Substitutions in a minibinder against an Entamoeba Sm domain-containing protein

Target sequence, possibly one domain of the protein: MDKQLPTQILLEWINTKVWIILKSQREFVGIMKGIDEYTNIILQDCIEYEIKDNKENYQTQHKLILVSGNGIDMISKGEKTDL

Starting binder, 94 residues: SPLSPEELRKLIKTLRKIDKKLLKGDEEDYKDFGILTFNDDVFFNEDDDDEDEDYDSEEDEDEDKDELRKEKRKIIKRFIKFLERRLERLLRRQ

Modelled complex:
């Protein structure tokens, strides 16, 4: 039985902090407040991380942001970690 | 833990407000909510340095903005519908 279905696992992560990496390499860490069947995700109190051409790490804060599932490369539960 | 019915109603209300602002095209009202699509960077590079009196009746730039706005609205509307169905299920179990 597929208890490991991604959608059901992700629904259990609602109200927990998640780390999302987009295909564009932008990263977001925030509290998942919702996810739909297309993996569009709503994050609350989100911090966006981006490295610019001058190698500066820019952090942008979003009170609420919707991330389209088409652009998501990875979703992980918890804080951003070094790989 | 899943969202409570109260949390779902609040989220749905917020998304409806944002969809209404997208319909009006009021970009200044987007300060507290971002929608990121795969092509969001194209939207940011709009060139508005013109002398601000030259409106072509067939503007290509306005068509690009309309397509991006339409895509964002499509995503929000589907999300709202999904949340409304989830709310309905929770209320039936009471």
């Amino acid at each position: 039985m597929d208890k490991q279905l991604p959608t059901q696992i992700l629904l259990e992560w609602i109200n927990t902090k998640v780390w999302i990496i987009l295909k564009s390499q932008r990263e977001f860490v925030g509290i998942m407040k919702g996810i739909d069947e297309y993996t569009n995700i709503i994050l609350q109190d989100c911090i966006e991380y981006e490295i610019k051409d001058n190698k500066e790490n820019y952090q942008t804060q979003h009170k609420l942001i919707l991330v389209s599932g088409n652009g998501i490369d990875m979703i992980s539960k918890g804080e951003k970690t070094d790989l | 833990s899943p969202l409570s019915p109260e949390e779902l109603r609040k989220l749905i209300k917020t998304l409806r407000k944002i969809d209404k602002k997208l319909l009006k095209g009021d970009e200044e009202d987007y300060k507290d909510f971002g929608i990121l699509t795969f092509n969001d960077d194209v939207f940011f590079n709009e060139d508005d340095d013109d002398e601000d009196e030259d409106y072509d009746s067939e503007e290509d730039e306005d068509e690009d903005k309309d397509e991006l706005r339409k895509e964002k609205r499509k995503i929000i509307k589907r999300f709202i519908k999904f949340l409304e169905r989830r709310l309905e299920r929770l209320l039936r179990r009471q």

The site has two adjoining parts. Along the target strand that includes Leu64 and Leu66, the binder makes backbone hydrogen bonds through its Gly34 and Leu36. Beside this, Phe79 of the binder's second helix covers a patch of target residues from Gly34 to Asp36 and Asn40 to Ile42, and the first helix also leans on Ile42. All structures and binding changes here are computed, not measured, and reflect how a prediction model rates each interface.

1. The P2L mutant is predicted to bind about as well as the starting design, which is kept. Pro2, in the binder's N-terminal loop, only grazes target Ile14 and Asn15. Leucine grazes Asn15 alone, so its larger hydrophobic surface seems to go unused.

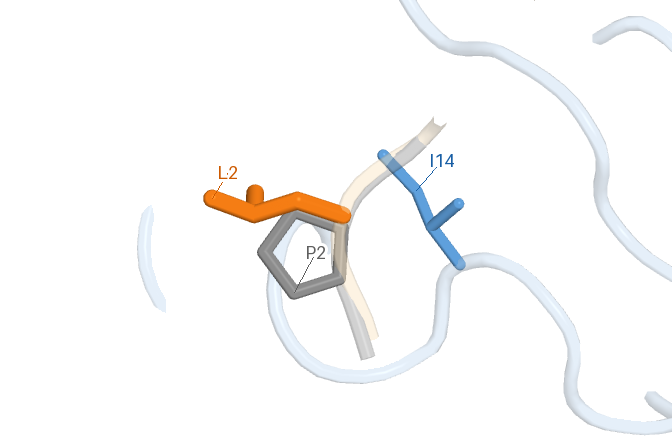
P2L near target Ile14, with the old side chain in gray, the new one in orange and the target in blue. Here and below, any dashes link polar atoms that lie close in one sampled model; the description keeps to bonds found in a majority of the models.

2. The substitution is F33G, and the modelled hold on the target is neither tighter nor looser. Binder Phe33 reaches from a loop to target Leu64 and Ile65. Glycine loses that contact and the binder shifts, which may compensate for the missing ring. Phe33 stays.

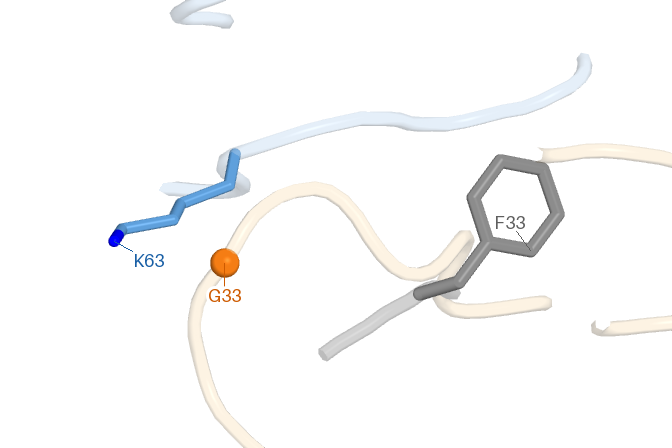
F33G near target Lys63, with the old binder laid onto the new pose.

3. For the E7K, D32E, I75T mutant, computed binding shows a large loss relative to the starting design. Binder Glu7 lightly touches target Asn15 and Lys33, binder Asp32 brushes target Lys63 and Leu64, and Ile75 in the second helix rests on target Leu66. The mutant cannot be placed reliably. Polar threonine may suit Leu66 poorly, but the charge reversal at position 7 or the longer acid at 32 could also matter.

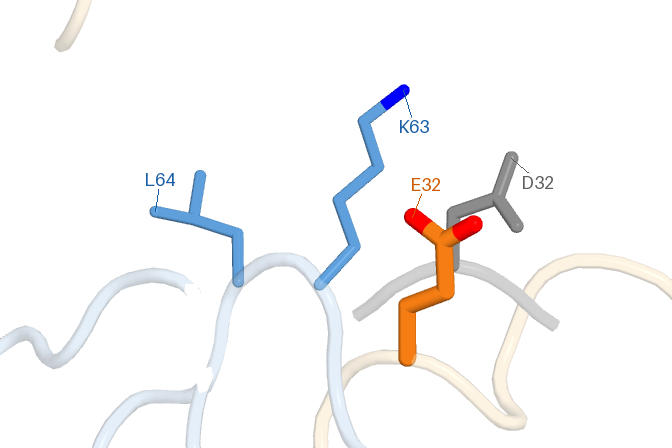
D32E beside target Lys63 and Leu64.

4. For the F38L, F79M mutant, predicted binding strength grows, and both substitutions are carried forward. Binder loop residue 38 gives up faint contacts with target Lys23, Asn70 and Gly71. Met79 covers the same patch as phenylalanine but leaves target Leu66, which binder Ile76 now meets, while binder Leu11 gains target Lys33 and Leu64. Flexible methionine may let the helices settle better, though neither substitution is tested alone.

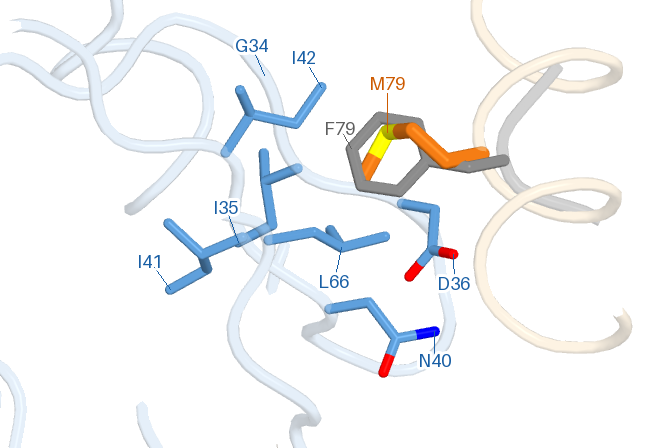
F79M among target Gly34, Ile35, Asp36, Asn40, Ile41, Ile42 and Leu66.

5. The E7M, F33I, I75L mutant, set against the best design so far, is predicted to be a far weaker binder. Beforehand, binder Glu7 is peripheral, Phe33 has no persistent contact, and Ile75 sits against target Asn40 and Leu66. Leucine branches differently and may fit there less well, but with no dependable structure for the mutant the cause stays open.

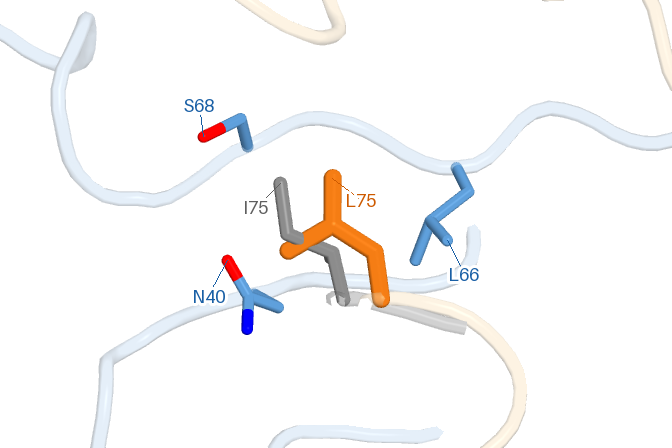
I75L near target Asn40, Leu66 and Ser68.

6. The M79S mutant is expected to be a much weaker binder than the best design so far. Binder Met79 spans the target patch around Ile35, Ile41 and Ile42, and with serine no convincing bound arrangement emerges. A short, polar side chain probably cannot cover this surface as a long, nonpolar one does.

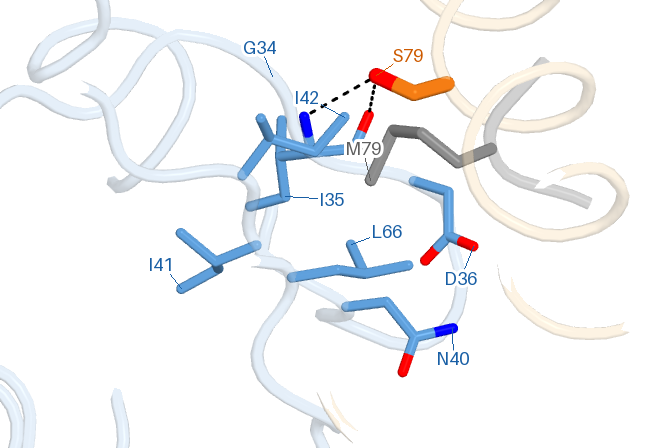
M79S at the target patch that includes Ile35, Ile41, Ile42 and Leu66.

7. The substitutions are E7M, I18L and D41T, and the modelled hold is far looser. In the binder's first helix, Glu7 skims target Asn15 and Lys33 and Ile18 skims target Leu64, while binder loop residue Asp41 has no regular partner. The mutant's placement is uncertain, and these slight contacts do not explain so large a loss.

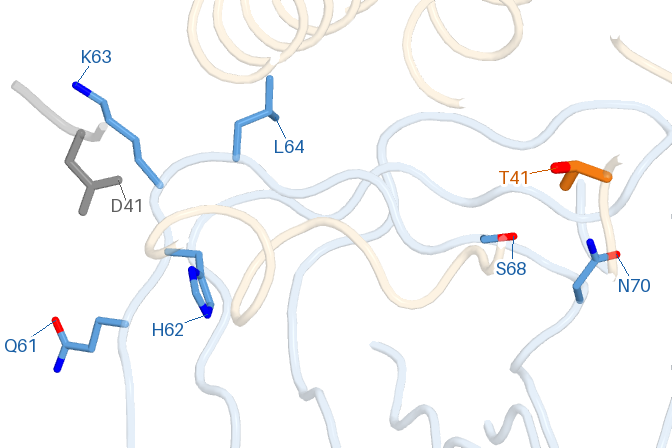
D41T laid onto the earlier design's pose, near target Gln61 to Leu64, Ser68 and Asn70.

8. For the L36P mutant, computed binding is on a par with the best design so far, so Leu36 stays. This binder strand residue makes a backbone hydrogen bond with target Leu66. Proline, which has no amide hydrogen, loses it and only grazes target Arg26, and binder Ile76 also leaves Leu66. A new salt bridge from binder Asp40 to Arg26 may offset these losses.

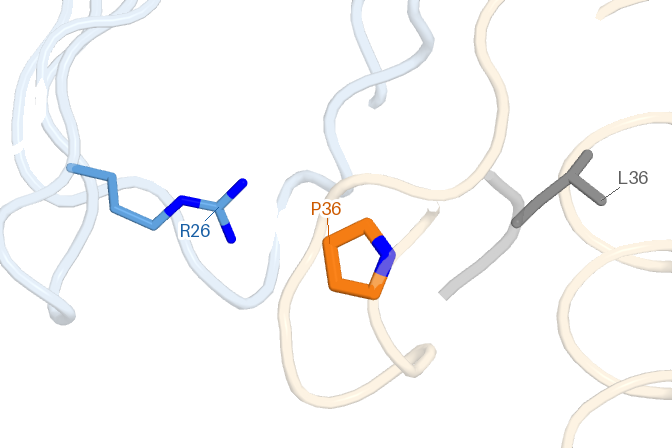
L36P near target Arg26, with the old binder laid onto the new pose.

9. For the F82A mutant, predicted binding strength grows, and Ala82 is carried forward. Phe82, in the binder's second helix, lies against target Ile35 and Asp36, whereas alanine keeps only Asp36. A small, helix-favoring residue may seat the helix more comfortably than a bulky ring does beside this acidic stretch.

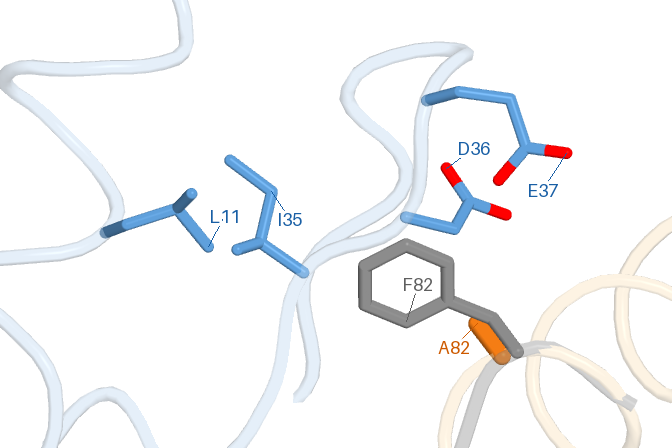
F82A beside target Leu11, Ile35, Asp36 and Glu37.

10. The A82L mutant, set against the best design so far, is a far weaker binder in the prediction. Leucine still meets target Asp36, and binder Arg78 gains a salt bridge to it. However, binder Leu11 loses target Ile42 and binder Met79 loses target Ile41, suggesting that the added bulk disturbs more valuable hydrophobic packing.

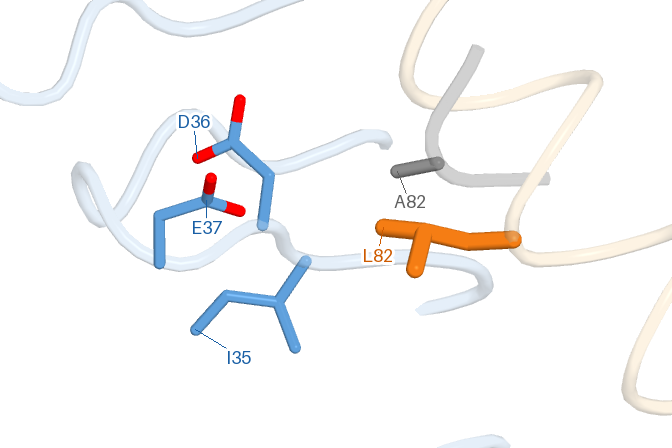
A82L beside target Ile35, Asp36 and Glu37.

11. The A82Q, R85N mutant is predicted to bind much more weakly than the best design so far. Gln82 trades packing on target Asp36 for a glancing touch on Glu37. One helical turn along, short, neutral Asn85 loses arginine's salt bridge to Glu37. Binder Met79 again leaves target Ile41, and binder Asp41 loses a hydrogen bond to target Ser24. Added bulk and lost charge may both contribute.

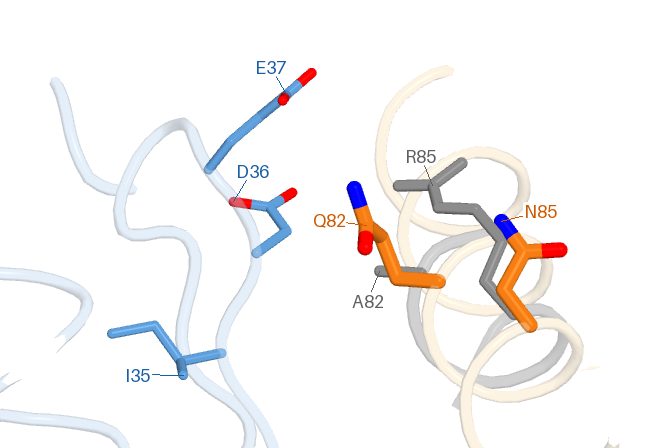
A82Q and R85N beside target Ile35, Asp36 and Glu37.

12. The substitution is F33M, and the modelled hold is looser. In the best design so far, binder Phe33 rests on target Leu64, but methionine finds no lasting contact. The adjoining binder strand gains contacts along target Leu64 to Leu66, while its Leu36 loses target Phe28. Since glycine is tolerated at 33 in the starting design, this rearrangement is a likelier cause than loss of the ring itself.

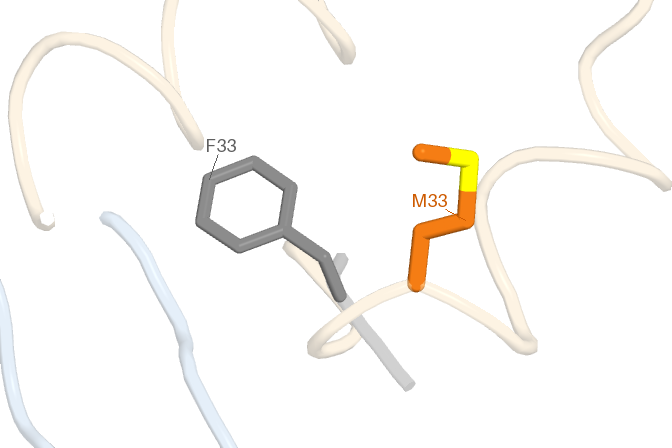
F33M with the old binder laid onto the new pose and no target residue close enough to draw.

13. For the D32M, L36I, R78W mutant, computed binding shows a large loss. Beforehand, binder Asp32 makes a backbone hydrogen bond with target Leu64, and binder Arg78 lies against target Tyr38. Binder Leu36 packs against target Arg26, Phe28 and Ile65 and pairs its backbone with Leu66 and Ser68. Both parts of the site are thus altered, and without a trustworthy pose no single substitution can be blamed.

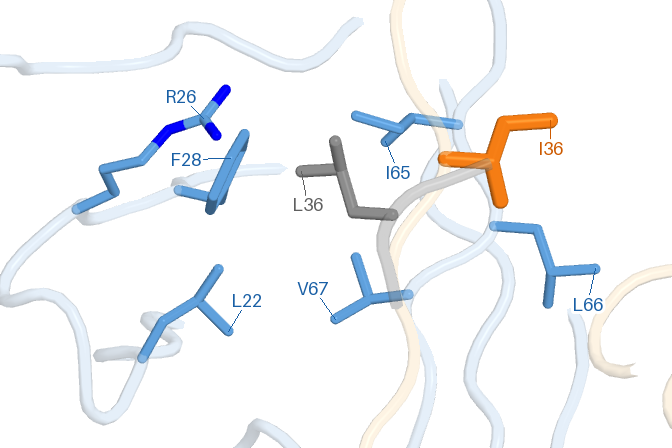
L36I laid onto the earlier design's pose, near target Leu22, Arg26, Phe28 and Ile65 to Val67.

14. For the D26E, D32P, R86Q mutant, predicted binding strength grows, and all three are carried forward. Binder loop residue 26 has no consistent contact in either form, and Pro32 gives up the backbone bond to target Leu64. In the second helix, Arg86 only brushes target Leu11 and Ile14, whereas Gln86 hydrogen-bonds to the backbone of target Ile35. Binder Leu11 loses target Leu64, and binder Asp41 loses target Ser24. The glutamine bond plausibly helps, but its effect is not isolated.

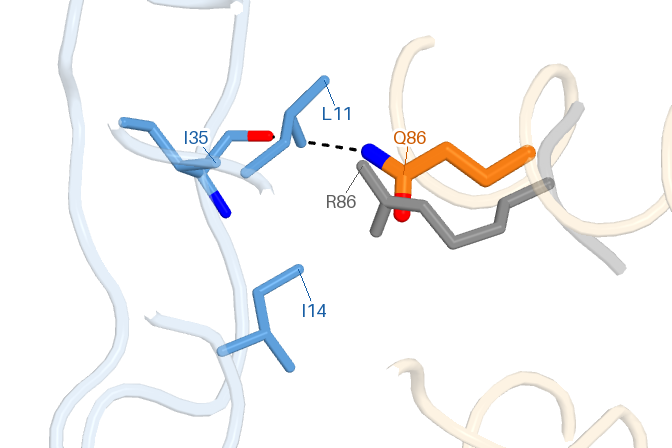
R86Q near target Leu11, Ile14 and Ile35.

15. The L11Y mutant, set against the best design so far, is predicted to be an equivalent binder and is not kept. Leu11, in the binder's first helix, contacts target Lys33 and Ile42. Tyrosine keeps Lys33, exchanges Ile42 for Leu64 and hydrogen-bonds to target Gln44, apparently an even trade.

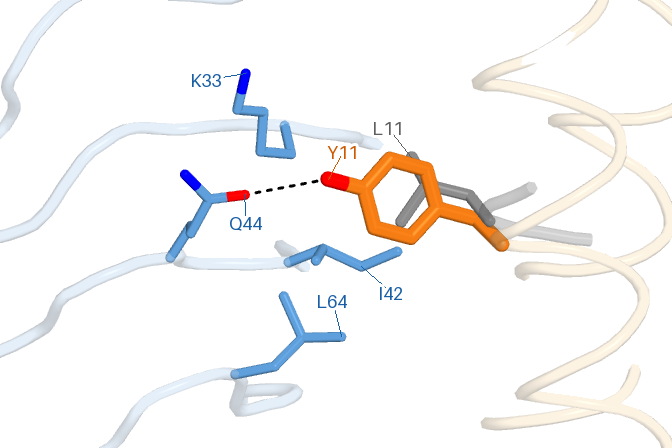
L11Y among target Lys33, Ile42, Gln44 and Leu64.

16. The I35Q, L83I mutant is expected to be a far weaker binder than the best design so far. Binder strand residue 35 loses light contact with target Ile65 and Leu66, while helix residue 83 still grazes target Ile42 but no longer target Gly34. The binder shifts, its Gly34 loses backbone bonds to target Leu64 and Leu66, and its Leu36 leaves target Phe28. Disrupted strand pairing may explain the loss, with either substitution as the trigger.

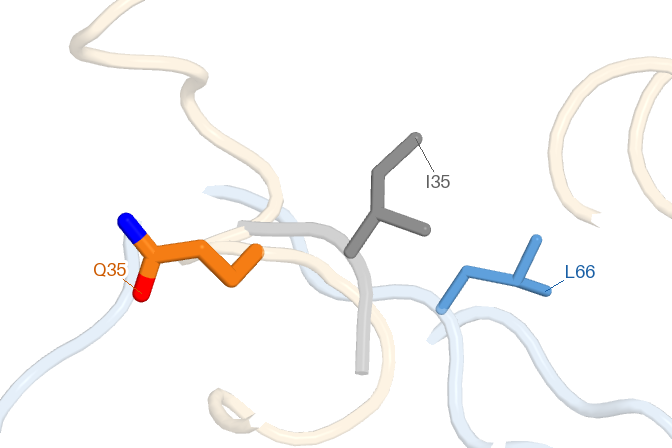
I35Q beside target Leu66.

17. The substitution is L83G, and the modelled hold is far looser. Binder Leu83 only skims target Gly34 and Ile42, yet the mutant has no reliable placement. Glycine favors helices poorly and removes nonpolar bulk, so it may destabilize the helix that presents Met79.

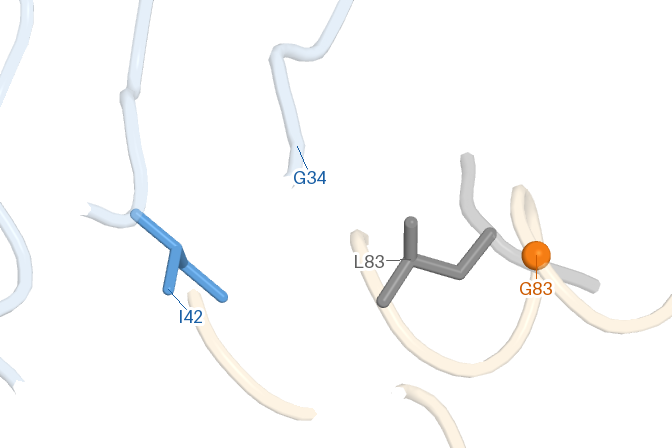
L83G near target Gly34 and Ile42.

18. For the L36I mutant, computed binding shows a gain over the best design so far, and Ile36 is kept. It retains the backbone bond to target Leu66 and now packs against it, giving up target Arg26, Phe28, Ile65 and Ser68. As the pose shifts, binder Pro32 reaches target Arg26, binder Ile35 reaches target Phe28, and binder Phe33 leaves target Leu64. Binder Gly34 pairs with target Ser68 in place of Leu64 and Leu66. Beta-branched isoleucine may favor this new strand alignment, a benefit hidden in mutant 13, where the background and accompanying substitutions differ.

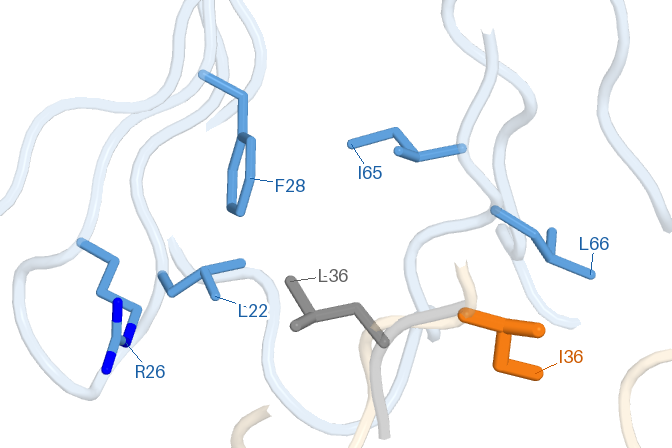
L36I among target Leu22, Arg26, Phe28, Ile65 and Leu66.

The best design overall carries D26E, D32P, L36I, F38L, F79M, F82A and R86Q. It is predicted to bind far better than the starting design, with a confidently modelled interface.

Final sequence: SPLSPEELRKLIKTLRKIDKKLLKGEEEDYKPFGIITLNDDVFFNEDDDDEDEDYDSEEDEDEDKDELRKEKRKIIKRMIKALERQLERLLRRQ

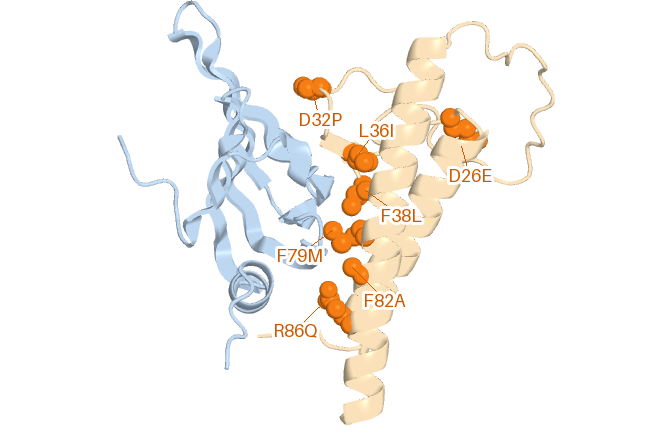
The final complex, with the target in pale blue, the binder in pale orange and side chains that differ from the start as orange spheres.

The predictions favor a binder whose second helix lays a long, nonpolar side chain at position 79 across target Gly34 to Asp36 and Asn40 to Ile42, with a small residue at 82. Around these, binder Ile75 meets target Leu66, Arg78 lies on target Tyr38, Arg85 pairs with target Glu37 and Gln86 bonds to the target backbone, although their separate contributions are untested. In the first helix, position 11 accepts leucine or tyrosine.

They also favor backbone pairing along target Leu64 to Ser68, supported by hydrophobic side chains: binder Ile35 on target Phe28, Ile36 on target Leu66, and Leu38 on target Ile42 and Leu64 to Leu66. The substitutions to avoid in the binder are serine at 79, bulky residues at 82, glycine at 83 and methionine at 33. Its Glu7 and Ile75 deserve caution, since every mutant that alters either is predicted to bind far worse, though always alongside other substitutions.